# Changing a minibinder against uroporphyrin-III C-methyltransferase

The target is uroporphyrin-III C-methyltransferase from Bacillales.

Target sequence: MVIQLKRIYEETEEKEGRRVLVDGVWPRGIAKDKAKVDEWARDVAPSKQLRQWFSHDPEKFDEFKEKYKQELEQNTEQAEALDQLKQTVREQNKQVTLVFAAKEETYNHARVLKEILDRQPKDS

Starting binder sequence: MKEEFERVVRIMREAAKGDDAYDFYDLAAEAEEELGDAMSEAGYSSEEIEETFMKLMEVFEALNEKFPGELEHYDGGEEEYKKWKAEQ

Folding the sequences together gives this model.
Amino acid sequence: MVIQLKRIYEETEEKEGRRVLVDGVWPRGIAKDKAKVDEWARDVAPSKQLRQWFSHDPEKFDEFKEKYKQELEQNTEQAEALDQLKQTVREQNKQVTLVFAAKEETYNHARVLKEILDRQPKDS
Amino acid sequence: MKEEFERVVRIMREAAKGDDAYDFYDLAAEAEEELGDAMSEAGYSSEEIEETFMKLMEVFEALNEKFPGELEHYDGGEEEYKKWKAEQ
């Protein structure tokens, strides 16, 4: 069972499990009934300042990961959102898809969250 | 949060009066994020925040009729938008 990543504008598939939106702002141009998002983990998203600095630049991705992980540890609301997301992943037995709006599908914050969530202890 | 919601709507409307779609999109996103943060801090549920954003989307879409075809160039960032716009 693998945590999946999917851009919100792509068609949903049956094996996505619980679809969790991890952006801080609702993606433009897609209504709730079309998005099929089961949970909006809004507070887990990187800060505006970090997003603006990163701008999905592949050369900055390693540094972005470290800065984002630091935010998730130090900011109370982001930390609580991450803990809740970790709990959701455990409850769903990793049948979760992290949904995001960014056009860049590889060098984005959802990839960092997947790395964090893949390393947590298994519950069965 | 009614007053804060109306503030965001006013920001969107004022930003849309200009001729710069990118500025409109950026100011709208910032105002929406600030409202979402305030609602989360005040203890609103994710569903309540989601419903609020759906209402804001209706306002945004109506205002964006002024800028046909520009939203799809916002995702690439300011530099890509400016390059595209200069060619128009």

All structures and binding outcomes here are computed predictions, and none has been measured in an experiment.

## 1. Ser40Lys and Asp75Leu

Carrying Ser40Lys and Asp75Leu, the binder is predicted to bind worse than the starting sequence, which remains the working design. Originally, binder Ser40 hydrogen-bonds to target Asp43, and binder Asp75 forms a salt bridge with target Arg7. Leucine cannot keep that charge pair, but the variant has no reliable modelled position, so the cause is uncertain.

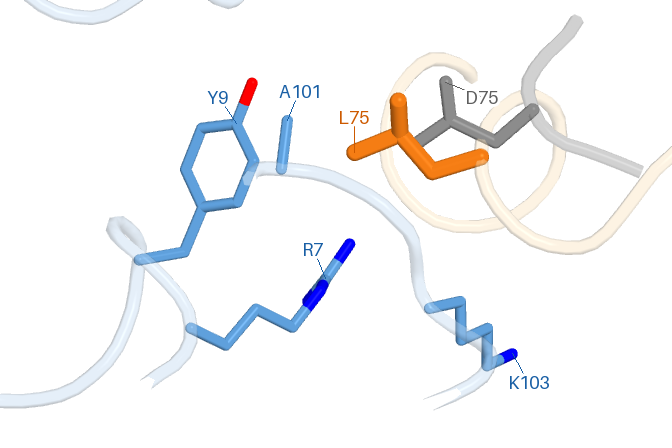
Asp75Leu beside target Arg7, Tyr9 and Lys103, with the old side chain gray, the new one orange and target residues blue. Each close-up shows one of several predicted models, with close polar atoms joined by dashes; the text goes by what most predictions agree on, which may be fewer bonds.

## 2. Glu33Arg, Asp37Ala and Phe53Trp

Assessed with Glu33Arg, Asp37Ala and Phe53Trp, the binder is expected to underperform the working design by far. Binder Glu33 and Asp37 originally pair with target Arg51 and Arg42, while Phe53 rests against target Val25, Trp26 and Trp40. The variant cannot be placed with confidence. Removing acids and pointing an arginine toward other arginines plausibly hurts, as might the larger ring.

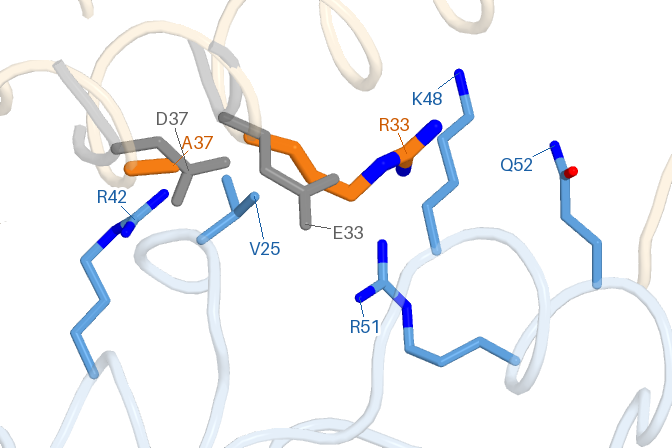
Glu33Arg and Asp37Ala laid onto the earlier pose, near target Arg42, Lys48 and Arg51.

## 3. Ser40Glu and Glu61Leu

For Ser40Glu with Glu61Leu, the predicted call is worse. Binder Glu61 only grazes target Gly29, whereas Ser40 bonds to target Asp43. A glutamate might be repelled by that aspartate, though no dependable arrangement emerges to confirm it.

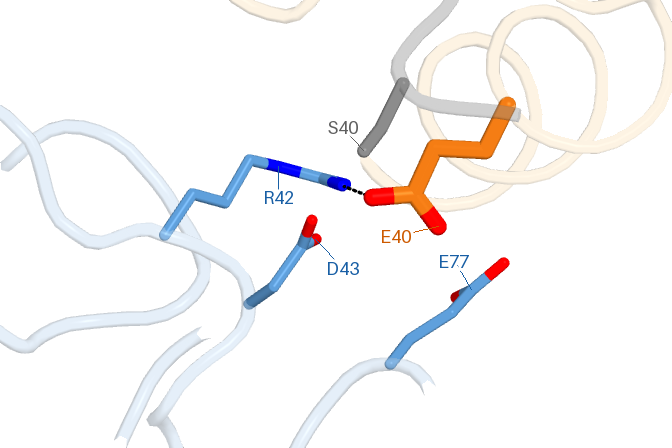
Ser40Glu with target Arg42, Asp43 and Glu77.

## 4. Ser40Tyr and Glu47Gln

With Ser40Tyr and Glu47Gln, modelled binding is worse than the working design's. Binder Glu47 has no lasting target contact to lose, so a bulky ring replacing the small serine beside target Asp43 is the likelier problem. The new contacts are too uncertain to read.

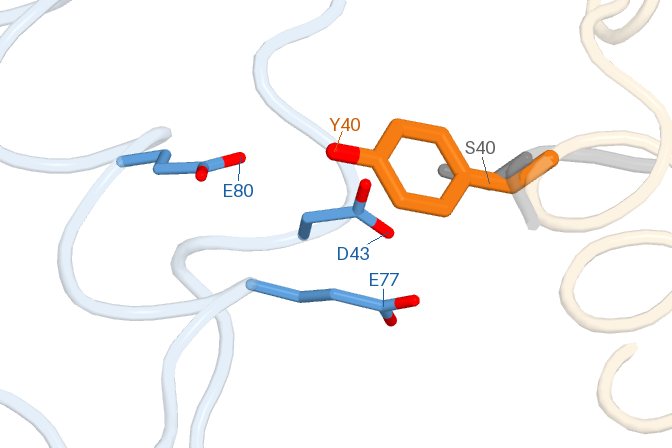
Ser40Tyr laid onto the earlier pose, near target Asp43, Glu77 and Glu80.

## 5. Glu33Tyr, Glu41Ala and Met57Asn

Evaluated with Glu33Tyr, Glu41Ala and Met57Asn, the binder underperforms the working design in prediction. Tyrosine removes the charge that pairs with target Arg51, and polar asparagine replaces a methionine nestled among target Trp26, Ile30 and Ala31. Binder Glu41 merely brushes target Glu77. Either of the first two losses could matter, but the variant's placement is unresolved.

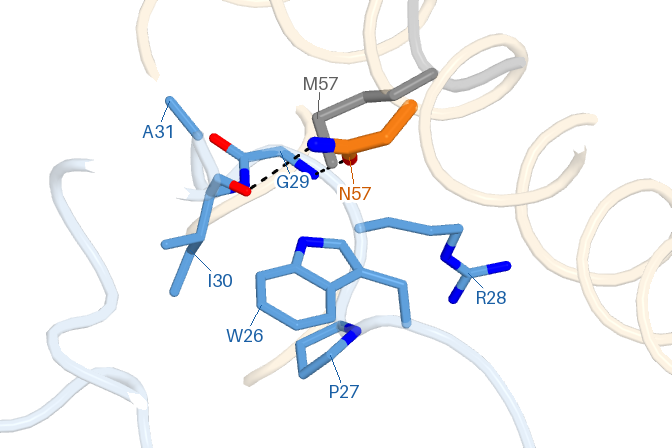
Met57Asn beside the target loop from Trp26 to Ala31.

## 6. Ala29Glu and Glu34Asp

For Ala29Glu with Glu34Asp, the computed call is better, and this becomes the working design. Binder Ala29 scarcely reaches target Val25 and Arg28, whereas the longer Glu29 lies against Val25 and forms a salt bridge with target Arg51. Binder position 34 makes no steady contact before or after, so Glu29 is the more visible explanation, although it is not tested alone. Elsewhere, binder Asp75 trades its bridge to target Arg7 for a hydrogen bond to the backbone of target Lys103.

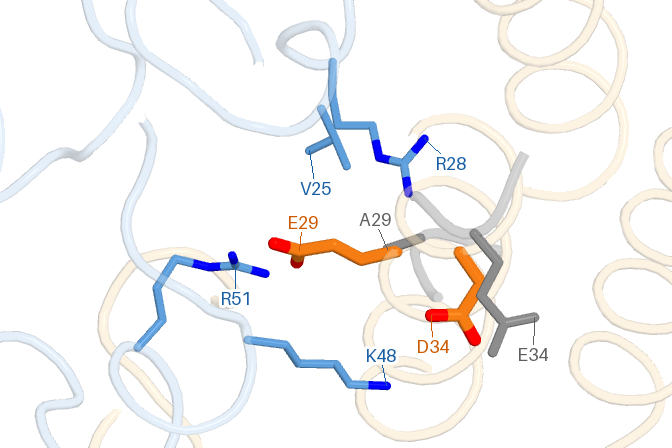
Ala29Glu and Glu34Asp with target Val25, Arg28, Lys48 and Arg51.

## 7. Glu30Asp and Ser40Lys

Carrying Glu30Asp and Ser40Lys, the binder is predicted to bind worse than the new working design. Binder Asp30 gains a salt bridge with target Lys48, and Lys40 gains one with target Asp43. However, binder Ile49 loses touch with target Trp40, and Glu50 with target Trp26. The long lysine may disturb nearby packing, so attractive new charge pairs do not guarantee a better design.

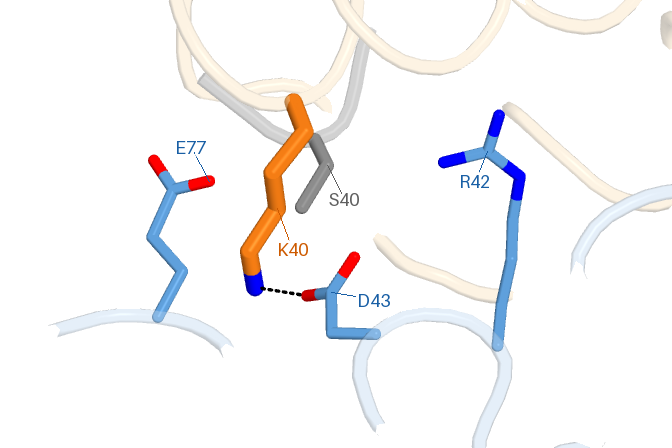
Ser40Lys among target Arg42, Asp43 and Glu77.

## 8. Glu30Asp and Asp75Leu

Assessed with Glu30Asp and Asp75Leu, the binder is expected to perform about like the working design, so neither change is kept. Binder Asp30 adds a salt bridge to target Lys48 and a hydrogen bond to target Gln52. Binder position 75 leaves target Ala102 and Lys103 to lean on target Tyr9 and Arg28, with a backbone hydrogen bond to Arg7. These gains and losses may cancel.

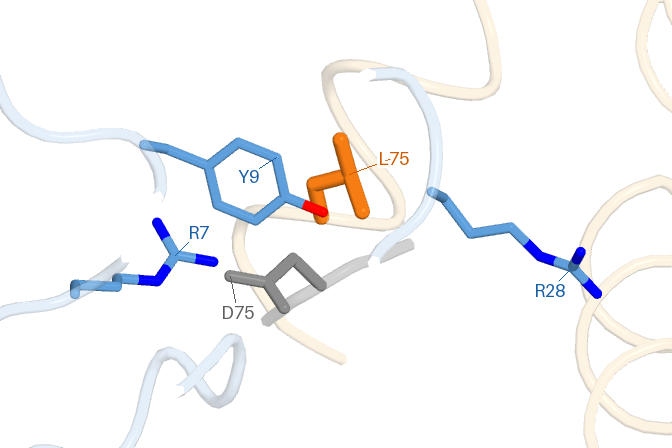
Asp75Leu with target Arg7, Tyr9 and Arg28, the old binder laid onto the new pose.

## 9. Gly36Asp and Glu50Tyr

For Gly36Asp with Glu50Tyr, the predicted call is far worse. In the working design, the backbone of binder Gly36 hydrogen-bonds to target Arg42, and Glu50 pairs with target Lys32 while touching target Trp26 and Trp40. No trustworthy complex results. There may be too little room for a side chain at position 36, and tyrosine gives up the charge that suits Lys32.

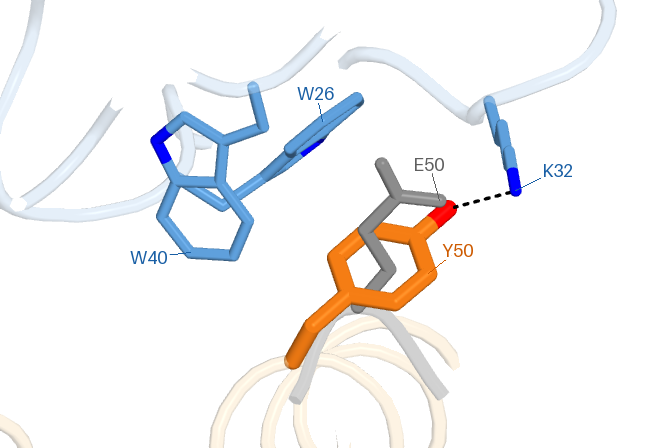
Glu50Tyr with target Trp26, Lys32 and Trp40.

## 10. Ala28Ser, Glu61Leu and Asp75Leu

With Ala28Ser, Glu61Leu and Asp75Leu, computed binding is worse than the working design's. Binder positions 28 and 61 still only skim target Arg28 and Gly29, respectively, and Leu75 again meets target Tyr9 and Arg28. Meanwhile, binder Glu29 loses its bridge to target Arg51, and Met54 parts from target Ala31. Those indirect losses may contribute, but the contacts single out no change.

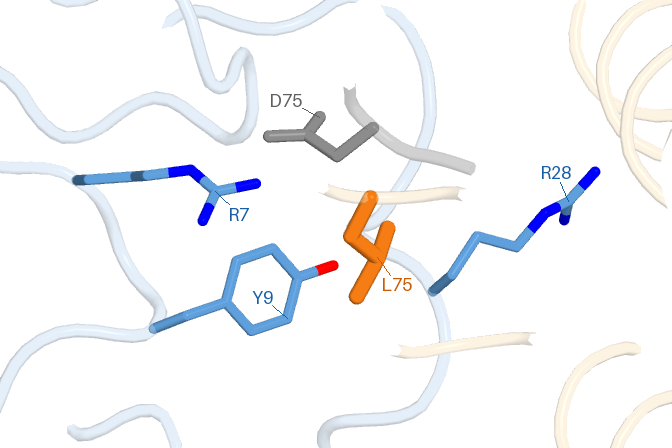
Asp75Leu near target Arg7, Tyr9 and Arg28, with the old binder overlaid on the new pose.

## 11. Ile49Leu and Glu80Ile

Evaluated with Ile49Leu and Glu80Ile, the binder falls far short of the working design in prediction. Binder Ile49 sits against target Trp40, while binder Glu80 has no persistent partner on the target. The variant cannot be positioned reliably, and the old contacts do not explain so large a drop.

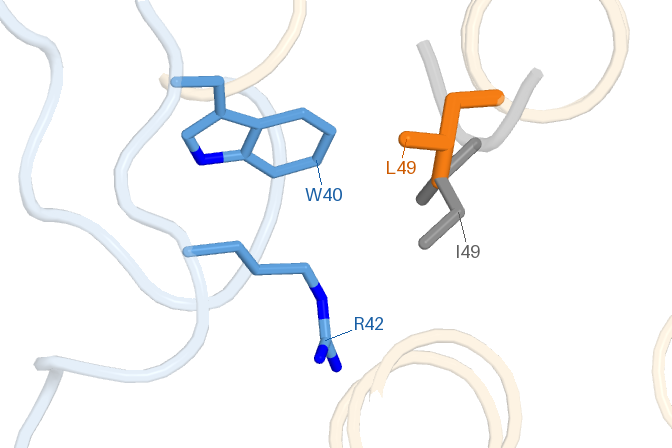
Ile49Leu laid onto the earlier pose, beside target Trp40 and Arg42.

## 12. Phe60Asp, Glu61Leu and Asp75Leu

For Phe60Asp, Glu61Leu and Asp75Leu, the computed call is better, and all three enter the working design. Binder Phe60 simply rests against target Arg28. Asp60 keeps that contact, adds a salt bridge to it and hydrogen-bonds to the backbone of target Gly29. The binder shifts, with Leu61 covering target Gly29, Ile30 and Ala31, and Leu75 touching target Tyr9. Binder Ser40 now bonds to target Glu77, while Glu29 loses its bridge to target Arg51.

Both leucines also appear in design 10, which fares worse. That suggests the acid at position 60 matters, although the absence of Ala28Ser clouds the comparison.

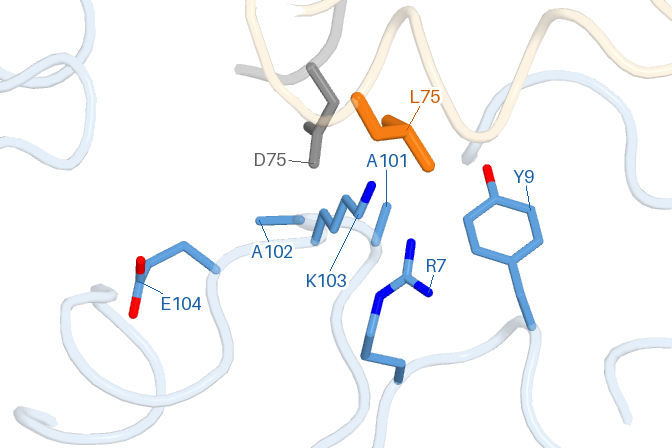
Asp75Leu with target Arg7, Tyr9 and Ala101 through Glu104.

## 13. Glu32Arg, Phe53Asn and Asp60Ala

Carrying Glu32Arg, Phe53Asn and Asp60Ala, the binder is predicted to bind far worse than the working design. Binder positions 32 and 60 both surrender their salt bridges with target Arg28. Asn53 still touches target Trp40 but lacks the ring's contacts with target Val25 and Arg42, and binder Asp37 loses its bridge to Arg42. New hydrogen bonds from binder Arg32 and Asn53 to the backbone of target Trp26 apparently cannot compensate.

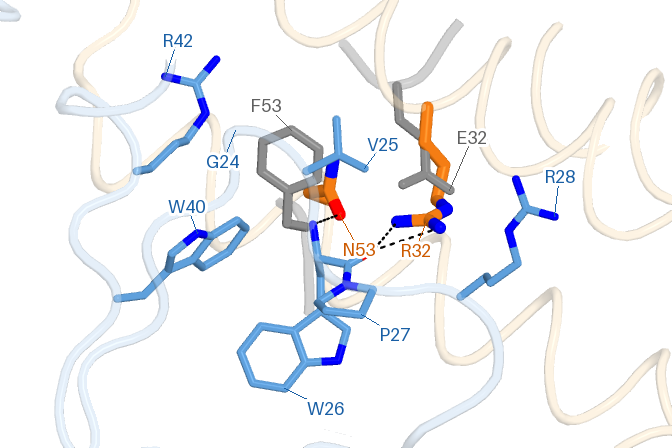
Phe53Asn and Glu32Arg with target Val25, Trp26, Arg28, Trp40 and Arg42.

## 14. Glu29Asp and Glu30Val

Assessed with Glu29Asp and Glu30Val, the binder is expected to trail the working design by a wide margin. The shorter binder Asp29 exchanges contact with target Val25 for a salt bridge with target Arg28. Val30 abandons target Lys48, and binder Asp37 again loses its bridge to target Arg42. Together these suggest that another charge pair at Arg28 cannot replace a grip on the target's basic helical residues.

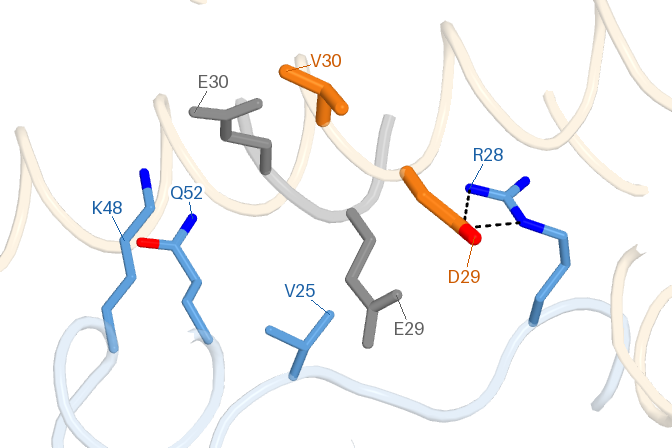
Glu29Asp and Glu30Val with target Val25, Arg28, Lys48 and Gln52.

## 15. Glu30Asp and Asp60Glu

For Glu30Asp with Asp60Glu, the predicted call is better, and both join the working design. Binder Asp30 keeps the salt bridge with target Lys48 and adds a hydrogen bond to target Gln52. Glu60 preserves the bonds to target Arg28 and Gly29. Elsewhere, binder Glu50 regains its bridge to target Lys32, and Phe53 meets target Trp26. Charge is unchanged, so the adjusted side-chain lengths probably improve the fit, though neither can be credited alone.

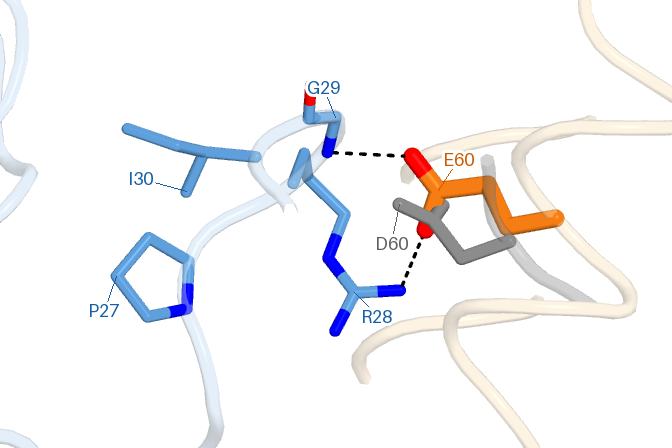
Asp60Glu beside target Pro27, Arg28, Gly29 and Ile30.

## 16. Glu32Val and Glu60Asp

With Glu32Val and Glu60Asp, modelled binding is far worse than the working design's. Binder Val32 touches target Val25 but forfeits the salt bridge with target Arg28, while Asp60 retains its bonds to Arg28 and Gly29. The bridges from binder Asp37 to target Arg42 and from Glu50 to target Lys32 also vanish. Since Asp60 is accommodated in design 12, losing Glu32 is the likelier main cause.

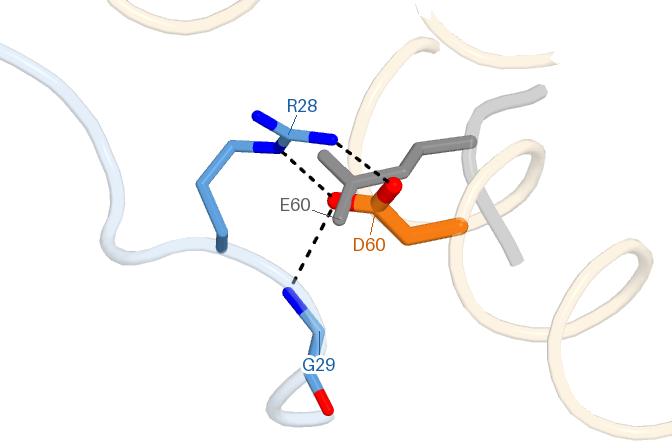
Glu60Asp with target Arg28 and Gly29.

## The resulting binder

Design 15 is the best overall and is predicted to bind far better than the start, with a confidently modelled interface. Relative to the starting binder, it carries Ala29Glu, Glu30Asp, Glu34Asp, Phe60Glu, Glu61Leu and Asp75Leu.

Final binder sequence: MKEEFERVVRIMREAAKGDDAYDFYDLAEDAEEDLGDAMSEAGYSSEEIEETFMKLMEVELALNEKFPGELEHYLGGEEEYKKWKAEQ

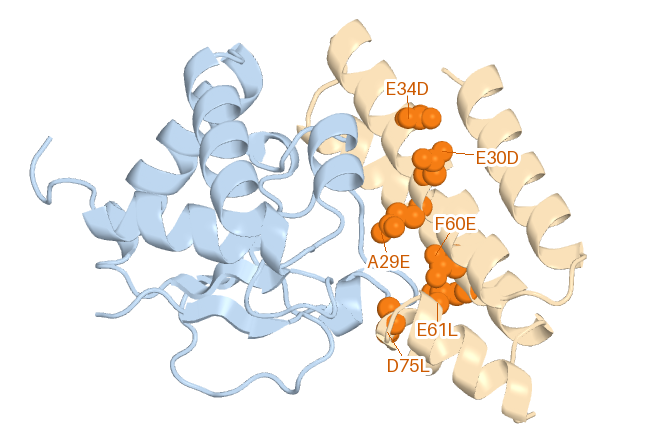
The whole final complex, with the target pale blue, the binder pale orange and side chains that differ from the start as orange spheres.

## What this target wants from a binder

The predictions favor acids facing the target's basic residues. On the binder's second helix, Asp30 and Asp34 pair with target Lys48, Glu33 with target Arg51, and Asp37 with target Arg42. Binder Glu32 and, from the third helix, Glu60 converge on target Arg28, while Glu50 pairs with target Lys32. Length appears to matter too: the favored combination has glutamate at binder positions 29 and 60 and aspartate at 30.

They also favor nonpolar side chains over the target's loops. Binder Phe53 covers target Val25, Trp26 and Trp40, and Met54 and Met57 join it around Trp26. Binder Leu61 and Leu75 suit target Gly29 and Tyr9, but appear in improved designs only alongside an acid at position 60.

Because changes always come in groups, the cautions are inferences. The predictions disfavor removing the acids at binder positions 30, 32, 33, 37 or 50, putting asparagine at 53 or 57, and enlarging Ser40, whether with a basic, acidic or aromatic residue. They also favor leaving neighboring contacts intact: several of the largest predicted drops coincide with losing the bridge from binder Asp37 to target Arg42, even when Asp37 itself is unchanged.